A minibinder against a Dps-family ferritin: substitutions at the interface and what they did

The target is a ferritin DPS family DNA-binding protein from Pseudomonadota, and the binder is a 79-residue minibinder.

Target sequence: MTTANLLKPRPKEQPMDNGIEDQPRVELARAMSRALADSYMLSLKTQYCHWNVVGPLFYSLHQLTEAQYQDLFSAIDDLAERIRALGAVAPGSLQAFSKLSDIQEFIDRPSAEDMVRELAQDHETCARRMRLVVDAADAAGDVKTADILTERIGQHEENVWMLRAILTH
Starting binder sequence: RVMSRKEMFDFFKNDLGLVDDEDDAEFFFDFFDRYDKKGDGYLNDEEIEKLVKRLARYFKLMYPKQYDEFAEKLYKIVQ

Folding the sequences together gives this model.
Amino acid sequence: MTTANLLKPRPKEQPMDNGIEDQPRVELARAMSRALADSYMLSLKTQYCHWNVVGPLFYSLHQLTEAQYQDLFSAIDDLAERIRALGAVAPGSLQAFSKLSDIQEFIDRPSAEDMVRELAQDHETCARRMRLVVDAADAAGDVKTADILTERIGQHEENVWMLRAILTH
Amino acid sequence: RVMSRKEMFDFFKNDLGLVDDEDDAEFFFDFFDRYDKKGDGYLNDEEIEKLVKRLARYFKLMYPKQYDEFAEKLYKIVQ
Repeated sequence: MTTANLLKPRPKEQPMDNGIEDQPRVELARAMSRALADSYMLSLKTQYCHWNVVGPLFYSLHQLTEAQYQDLFSAIDDLAERIRALGAVAPGSLQAFSKLSDIQEFIDRPSAEDMVRELAQDHETCARRMRLVVDAADAAGDVKTADILTERIGQHEENVWMLRAILTH
Repeated sequence: RVMSRKEMFDFFKNDLGLVDDEDDAEFFFDFFDRYDKKGDGYLNDEEIEKLVKRLARYFKLMYPKQYDEFAEKLYKIVQ
């Protein structure tokens, strides 16, 4: 290998011999890519709320959404690296995330109430998908994927609680 | 009923819109090939029934919002 070749390699799908059968492993990586896309879309929507929310609950929402998008960014890295560890290439473009995700972008300029309601629903969407992937991970013997997603489900459900407590009326 | 490899691929690509590139195509052919015990590119009634059940679990995992639509289309092509 010459020095000129050190920067030529491209990421690619890799075979694995880790005790997870090939087809379940590839399926899990594809399902994880959708969970990653959901988390990325939700992080952007949470930042939008953090930047743009106005009204009497501004400071509370500003602080809450900051903690939430920072948590989501950390989770995004964990999800993407697990996809790599399963032998797949992680998605990494806005077009890919928009296509893979079940999370819808904000339309126009939603009110503080509408933003909070949508963010709570989106956390539930993430948790529901992650539960399906946990079941598939358990069936395949992929204990690490199940562990990561179990933690994420807990955090999403806590975030739903926090957001919906604000909507109490 | 007999189902060919081409019929299954055309279903994923044209009816469901689930084939965007060569990696998608290879993935879906692997689904078919796992049930094609003779390796002749055709599935018999028993193999089709097993494939349909496995695909339904796959659709539920990957496309939970579209599951009812995809499952309905799947059962139509195997009748």

Every structure and every outcome described here was computed by a structure prediction model; nothing was measured in the laboratory.

The site lies mostly on two helical stretches of the target. One supplies Q23, V26, E27, R30, A31 and R34, the other T125, R128, R129, L132, V133 and A136, and a loop adds D102. It therefore offers a small greasy patch (A31, L132, V133, A136) among many charged groups, mostly arginines. In the starting model, the binder's L61 sat on that patch, with M62 beside it against the target's R30, A31 and R34. The binder's F27 covered V26, E27 and R30. Around them, the binder's D20 and D24 formed salt bridges with the target's K99 and R30, and its R54 formed one with E27. In the binder's loop after helix 3, Y63 lay on R34, P64 on L132, and K65 hydrogen-bonded to the backbone of D102.

The first variant changed F to L at position 27, on helix 2 of the binder, where the phenylalanine lay against the target's V26, E27 and R30. Predicted affinity was essentially unchanged, and the starting design remained the running best. L27 kept only the contact with R30. Leucine is still greasy, which may be why the smaller side chain cost so little here.

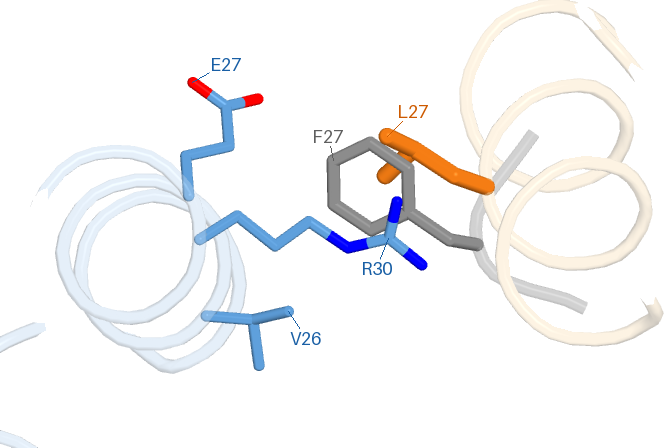
Close-up of F27L, with the old side chain in gray, the new one in orange and the target's V26, E27 and R30 in blue. Each close-up shows one of several predicted models, with close polar atoms joined by dashes; the text follows the consensus of the predictions, so the two can differ.

The next variant combined D to E at position 24, R to I at position 34 and Y to T at position 63. D24 had paired with the target's R30, R34 had hydrogen-bonded to Q23, and Y63 had covered the target's R34. The variant was far inferior by the score and was not carried forward. The model could not place it with confidence, so no new contacts can be read. Threonine is much smaller than tyrosine and has no aromatic ring to lay on an arginine, which may have contributed, but the three changes cannot be separated.

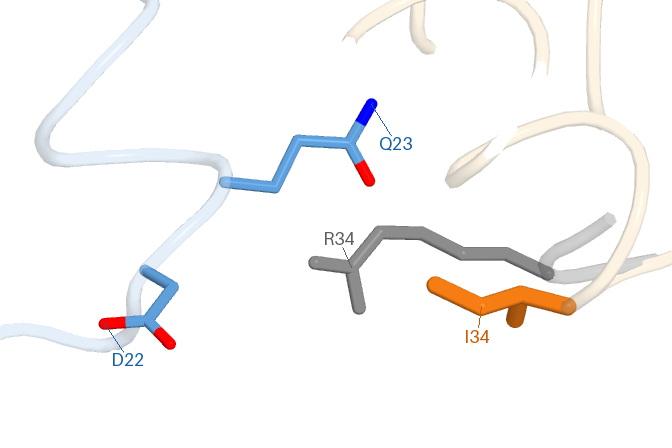
Close-up of R34I, laid onto the earlier design's pose, with the target's D22 and Q23.

Another variant carried F to I at position 27, F to L at position 31 and K to I at position 60. Beyond F27's contacts, F31 had only grazed the target's Q23 and E27, and K60 had grazed L132. By the score, this was level with the running best, which stayed in place. I27 made only slight contact with the target, while L31 settled on Q23 and I60 on L132. Elsewhere, the binder's D21 gained a salt bridge with R30 and D23 a contact with it, while the binder's R34 came off Q23. These gains and losses may simply have offset each other.

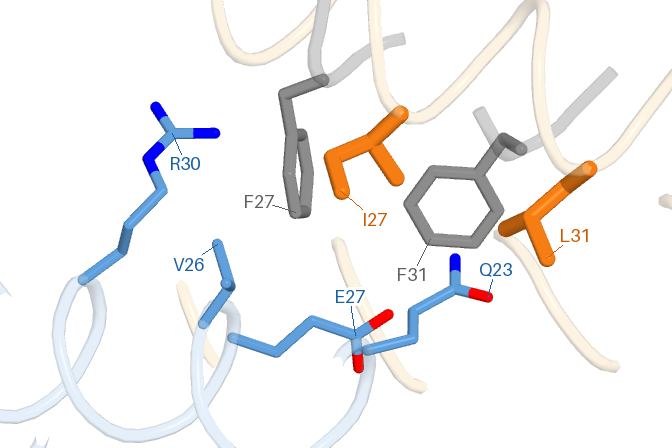
Close-up of F27I and F31L, with the target's Q23, V26, E27 and R30.

M to A at position 8 tested a helix 1 residue with no steady contact with the target. The modelled interaction neither strengthened nor weakened appreciably, and the running best was kept. A8 made no steady contact either, so a neutral result is unsurprising.

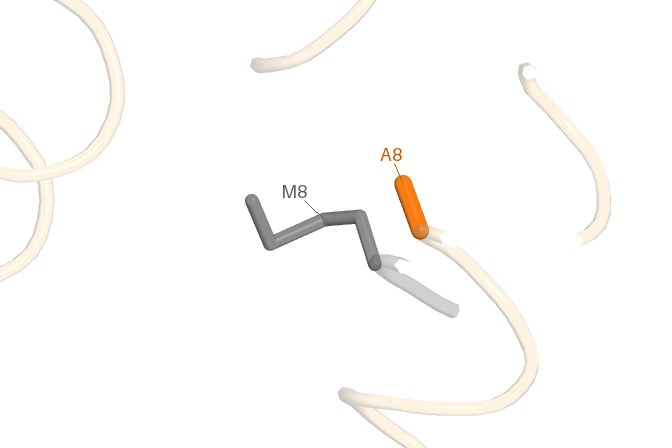
Close-up of M8A, where no target residue is close enough to be drawn.

The following variant joined R to I at position 54, Y to F at position 58 and K to I at position 65. R54 had formed a salt bridge with the target's E27, Y58 had rested on the same residue, and K65 had bonded to the backbone of D102. Predicted affinity decreased sharply, and the running best did not change. With no confident placement, the new contacts are unknown. Isoleucine cannot replace arginine's charge opposite E27, a plausible part of the loss, though no single substitution can be blamed.

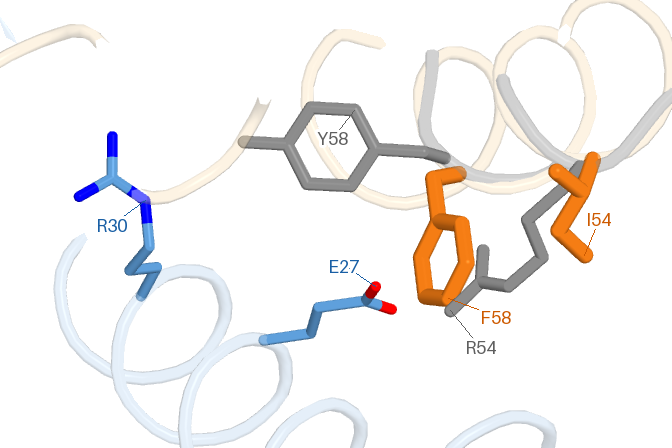
Close-up of R54I and Y58F, laid onto the earlier design's pose, with the target's E27 and R30.

Next came F to Y at position 27, L to I at position 61 and M to Y at position 62. These three residues formed the greasy core of the binder's surface: F27 on V26, E27 and R30, L61 on A31, L132, V133 and A136, and M62 on R30, A31 and R34. The modelled interaction became far weaker, and the variant was dropped. Again the model gave no reliable arrangement. Tyrosine is bulkier and more polar than methionine and may have fitted poorly at position 62, but the grouping leaves this open.

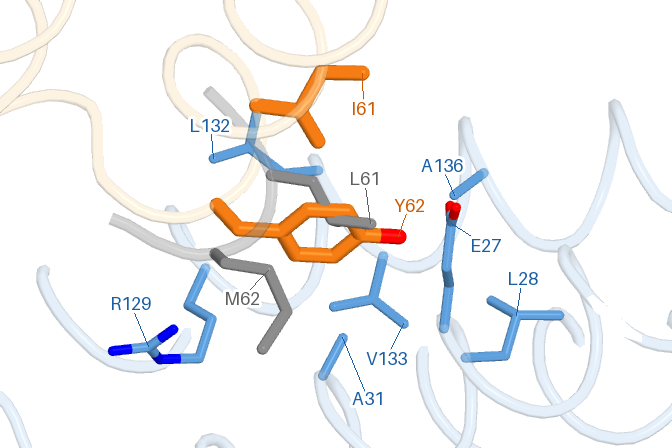
Close-up of L61I and M62Y, laid onto the earlier design's pose, with the target's E27, L28, A31, R129, L132, V133 and A136.

A further variant made F to L at position 12, F to M at position 31 and D to N at position 33. F12 and D33 had no steady contact with the target, and F31 only grazed Q23 and E27. This variant was superior by the score and became the running best, so all three substitutions were carried forward. M31 now grazed Q23 alone, and the other two still touched nothing. The contacts do not explain the gain.

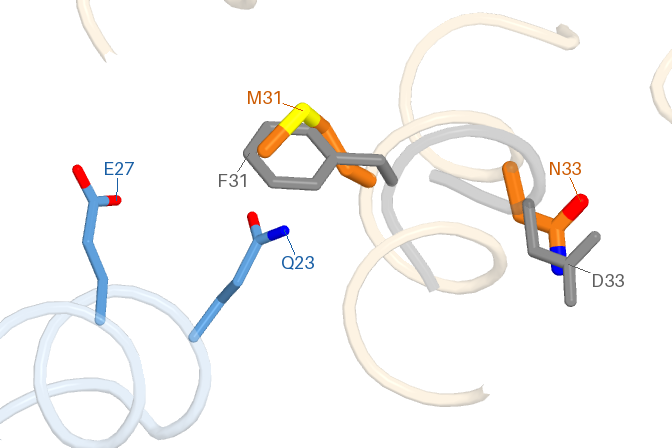
Close-up of F31M and D33N, with the target's Q23 and E27.

On that background, Y to D at position 63 was tried alone. In the loop after helix 3, Y63 both hydrogen-bonded to the target's R34 and lay against it. Predicted affinity fell steeply, and the running best stood. No confident pose emerged, even though aspartate's negative charge might seem suited to an arginine. The likelier problem is that aspartate is small and lacks the aromatic surface that covered R34.

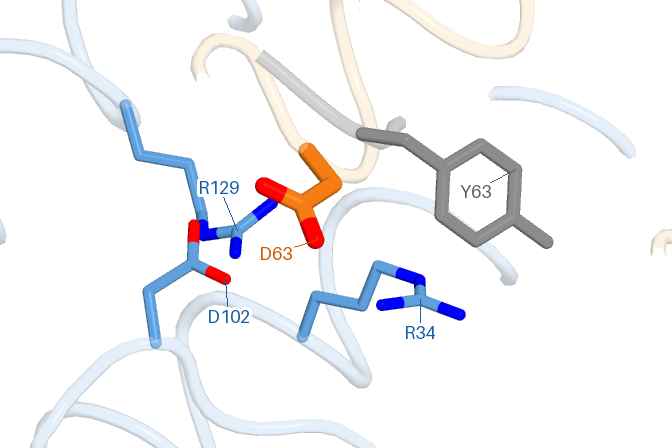
Close-up of Y63D, laid onto the earlier design's pose, with the target's R34, D102 and R129.

The next variant brought together F to E at position 27, R to H at position 34 and Q to E at position 66. F27 still covered V26, E27 and R30, the binder's R34 rested on Q23, and Q66 had no steady contact. It proved far inferior by the score and was set aside, with its binding mode unresolved. Glutamate at position 27 swaps a greasy ring for a negative charge near the target's own E27, which may have hurt, but the other two changes came with it.

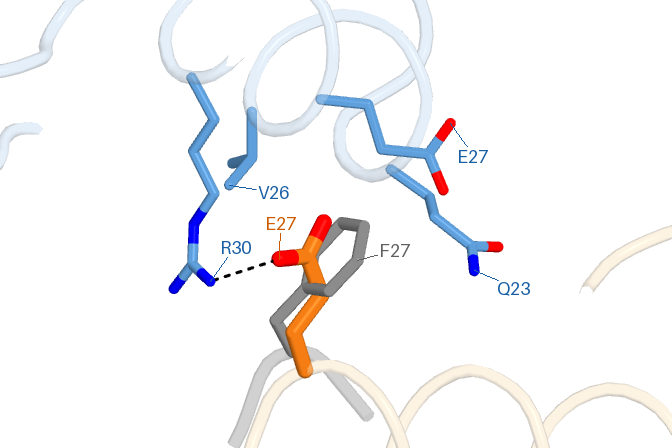
Close-up of F27E, with the target's Q23, V26, E27 and R30.

Then R to V at position 34, Y to F at position 58 and L to Q at position 61 were combined. The binder's R34 touched Q23, Y58 lay on E27 and hydrogen-bonded to R30, and L61 covered E27, A31, L132, V133 and A136. The modelled interaction weakened greatly, and the running best was retained. No trustworthy contacts were available. A polar glutamine is a poor match for the greasy patch under position 61, a reasonable suspicion that this grouped variant cannot confirm.

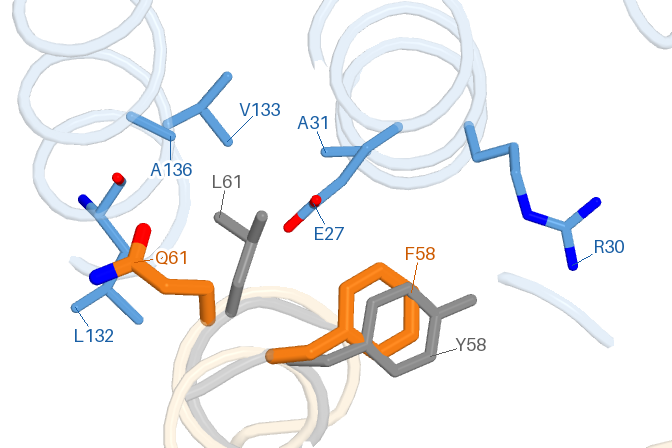
Close-up of Y58F and L61Q, laid onto the earlier design's pose, with the target's E27, R30, A31, L132, V133 and A136.

The following variant placed D to E at position 20, M to L at position 62 and K to Y at position 65. D20 paired with the target's K99. M62 covered R30, A31 and R34 and bonded through its backbone to R129, while K65 held the backbone of D102. Predicted affinity increased, and all three substitutions joined the running best. E20 kept the salt bridge, and L62 kept its contacts except that with R34. Y65 reached D102 and T125, with hydrogen bonds to the backbone of T125 and to R128. The binder's F27 (through its backbone), D30 and R54 also gained hydrogen bonds to Q23. Tyrosine, unlike lysine, brings no positive charge near R128, which may have helped, though the share of each change is unknown.

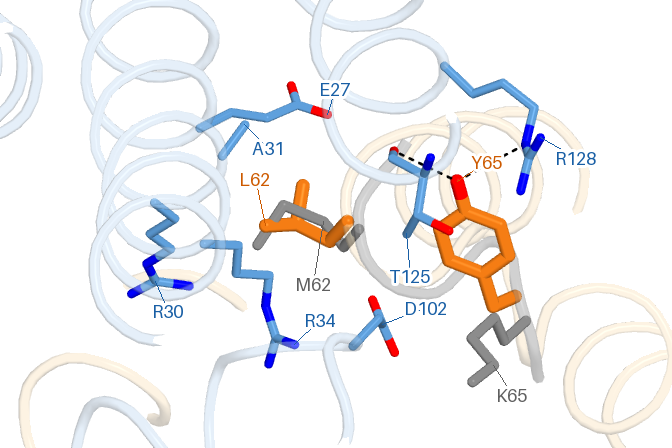
Close-up of M62L and K65Y, with the target's E27, R30, A31, R34, D102, T125 and R128.

F to L at position 59 altered a helix 3 residue that had no steady contact with the target. The variant was superior by the score and became the new running best. L59 touched nothing either. Around it, Y58 gained contact with R30, and the binder's D23 no longer sat close to the like-charged E13 of the target, but the salt bridges from E20 to K99 and from D24 to R30 disappeared. These mixed changes do not clearly account for the improvement.

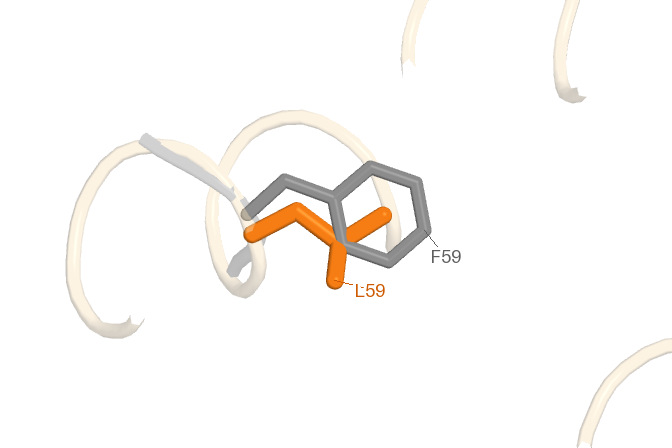
Close-up of F59L, where no target residue is close enough to be drawn.

F to L at position 27 was then tried again on this new background, where F27 bonded through its backbone to Q23 and lay against Q23, V26 and R30. This time the modelled interaction got weaker, and F27 was kept. L27 still touched Q23, V26, E27 and R30, but the backbone bond was gone, as were D30's hydrogen bond to Q23, the binder R34's contact with Q23 and Y58's with R30. The same swap had been neutral in the starting design, which lacked most of these contacts, so their loss may explain the difference.

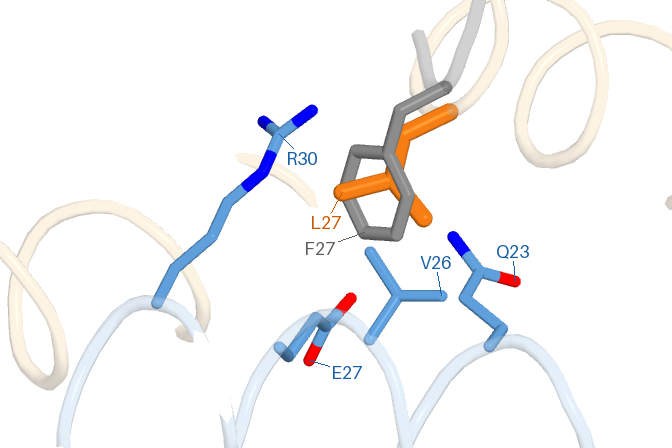
Close-up of F27L in the later background, with the target's Q23, V26, E27 and R30.

R to N at position 34 shortened a helix 2 side chain that lay on the target's Q23. Predicted affinity held steady, and the running best remained as it was. N34 only grazed Q23, and D30 lost its hydrogen bond to the same residue. The contact made by the binder's R34 was apparently worth little by itself.

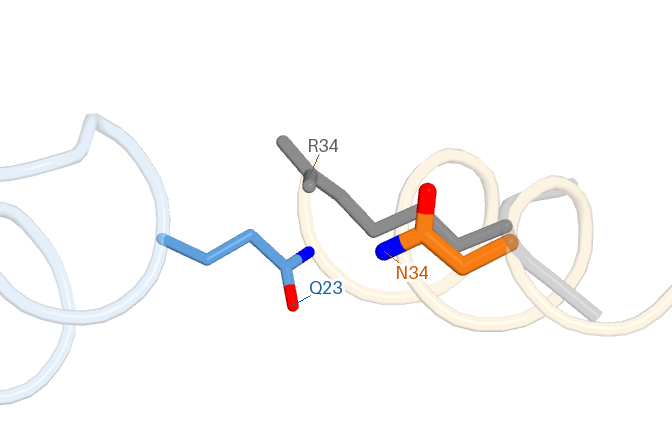
Close-up of R34N, with the target's Q23.

The last variant combined L to F at position 62, Y to I at position 63 and Q to M at position 66. L62 covered R30 and A31, Y63 bonded to and covered the target's R34, and Q66 hydrogen-bonded to D102. It was far inferior by the score and was rejected, with no dependable pose. Isoleucine can offer neither tyrosine's hydrogen bond nor its ring to R34, a likely contributor among three changes.

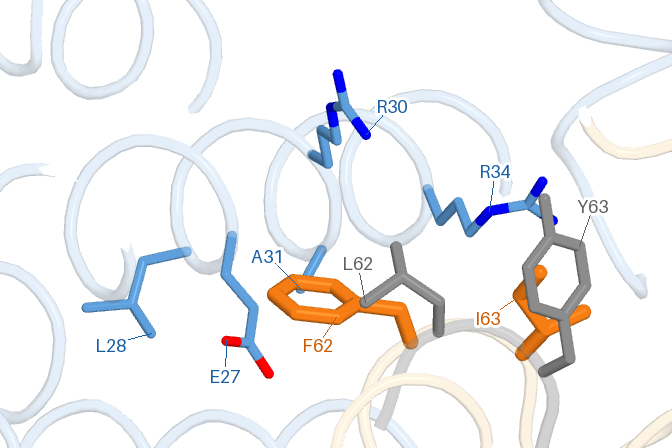
Close-up of L62F and Y63I, laid onto the earlier design's pose, with the target's E27, L28, R30, A31 and R34.

The best design overall was therefore the one reached with F59L. It carries F12L, D20E, F31M, D33N, F59L, M62L and K65Y, and its predicted affinity is far above that of the starting design.

Final binder sequence: RVMSRKEMFDFLKNDLGLVEDEDDAEFFFDMFNRYDKKGDGYLNDEEIEKLVKRLARYLKLLYPYQYDEFAEKLYKIVQ

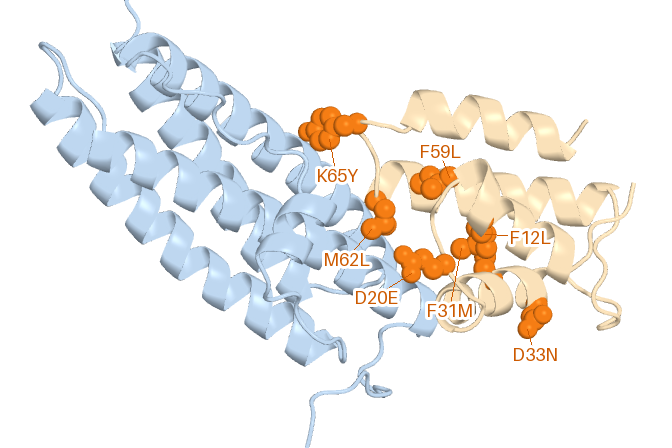
The whole final complex, with the target in pale blue, the binder in pale orange and the side chains that differ from the start as orange spheres.

For this target, the predictions favor a tyrosine at position 63 to cover and hydrogen-bond to R34. Aspartate alone was severely damaging there, and threonine and isoleucine appeared only in variants that fared badly. They also favor phenylalanine at position 27, against Q23, V26 and R30, although leucine there was neutral at first and harmful only later. Leucine at position 61 suits the greasy patch of A31, L132, V133 and A136, and leucine at position 62 suits R30 and A31. Tyrosine at position 65 reaches D102, T125 and R128. Arginine at position 54 pairs with E27, and tyrosine at position 58 serves E27 and R30. The evidence for these last five positions comes only from grouped substitutions, so it is suggestive rather than settled.

What to avoid most clearly is a small acidic side chain at position 63; with less certainty, polar residues at position 61 and the loss of positive charge at position 54. Position 34 tolerated asparagine, and the salt bridges to K99 and from D24 to R30 vanished as the score improved, so neither appears essential. Finally, residues that never touch the target still matter: F59L helped on its own, for reasons the contacts do not reveal.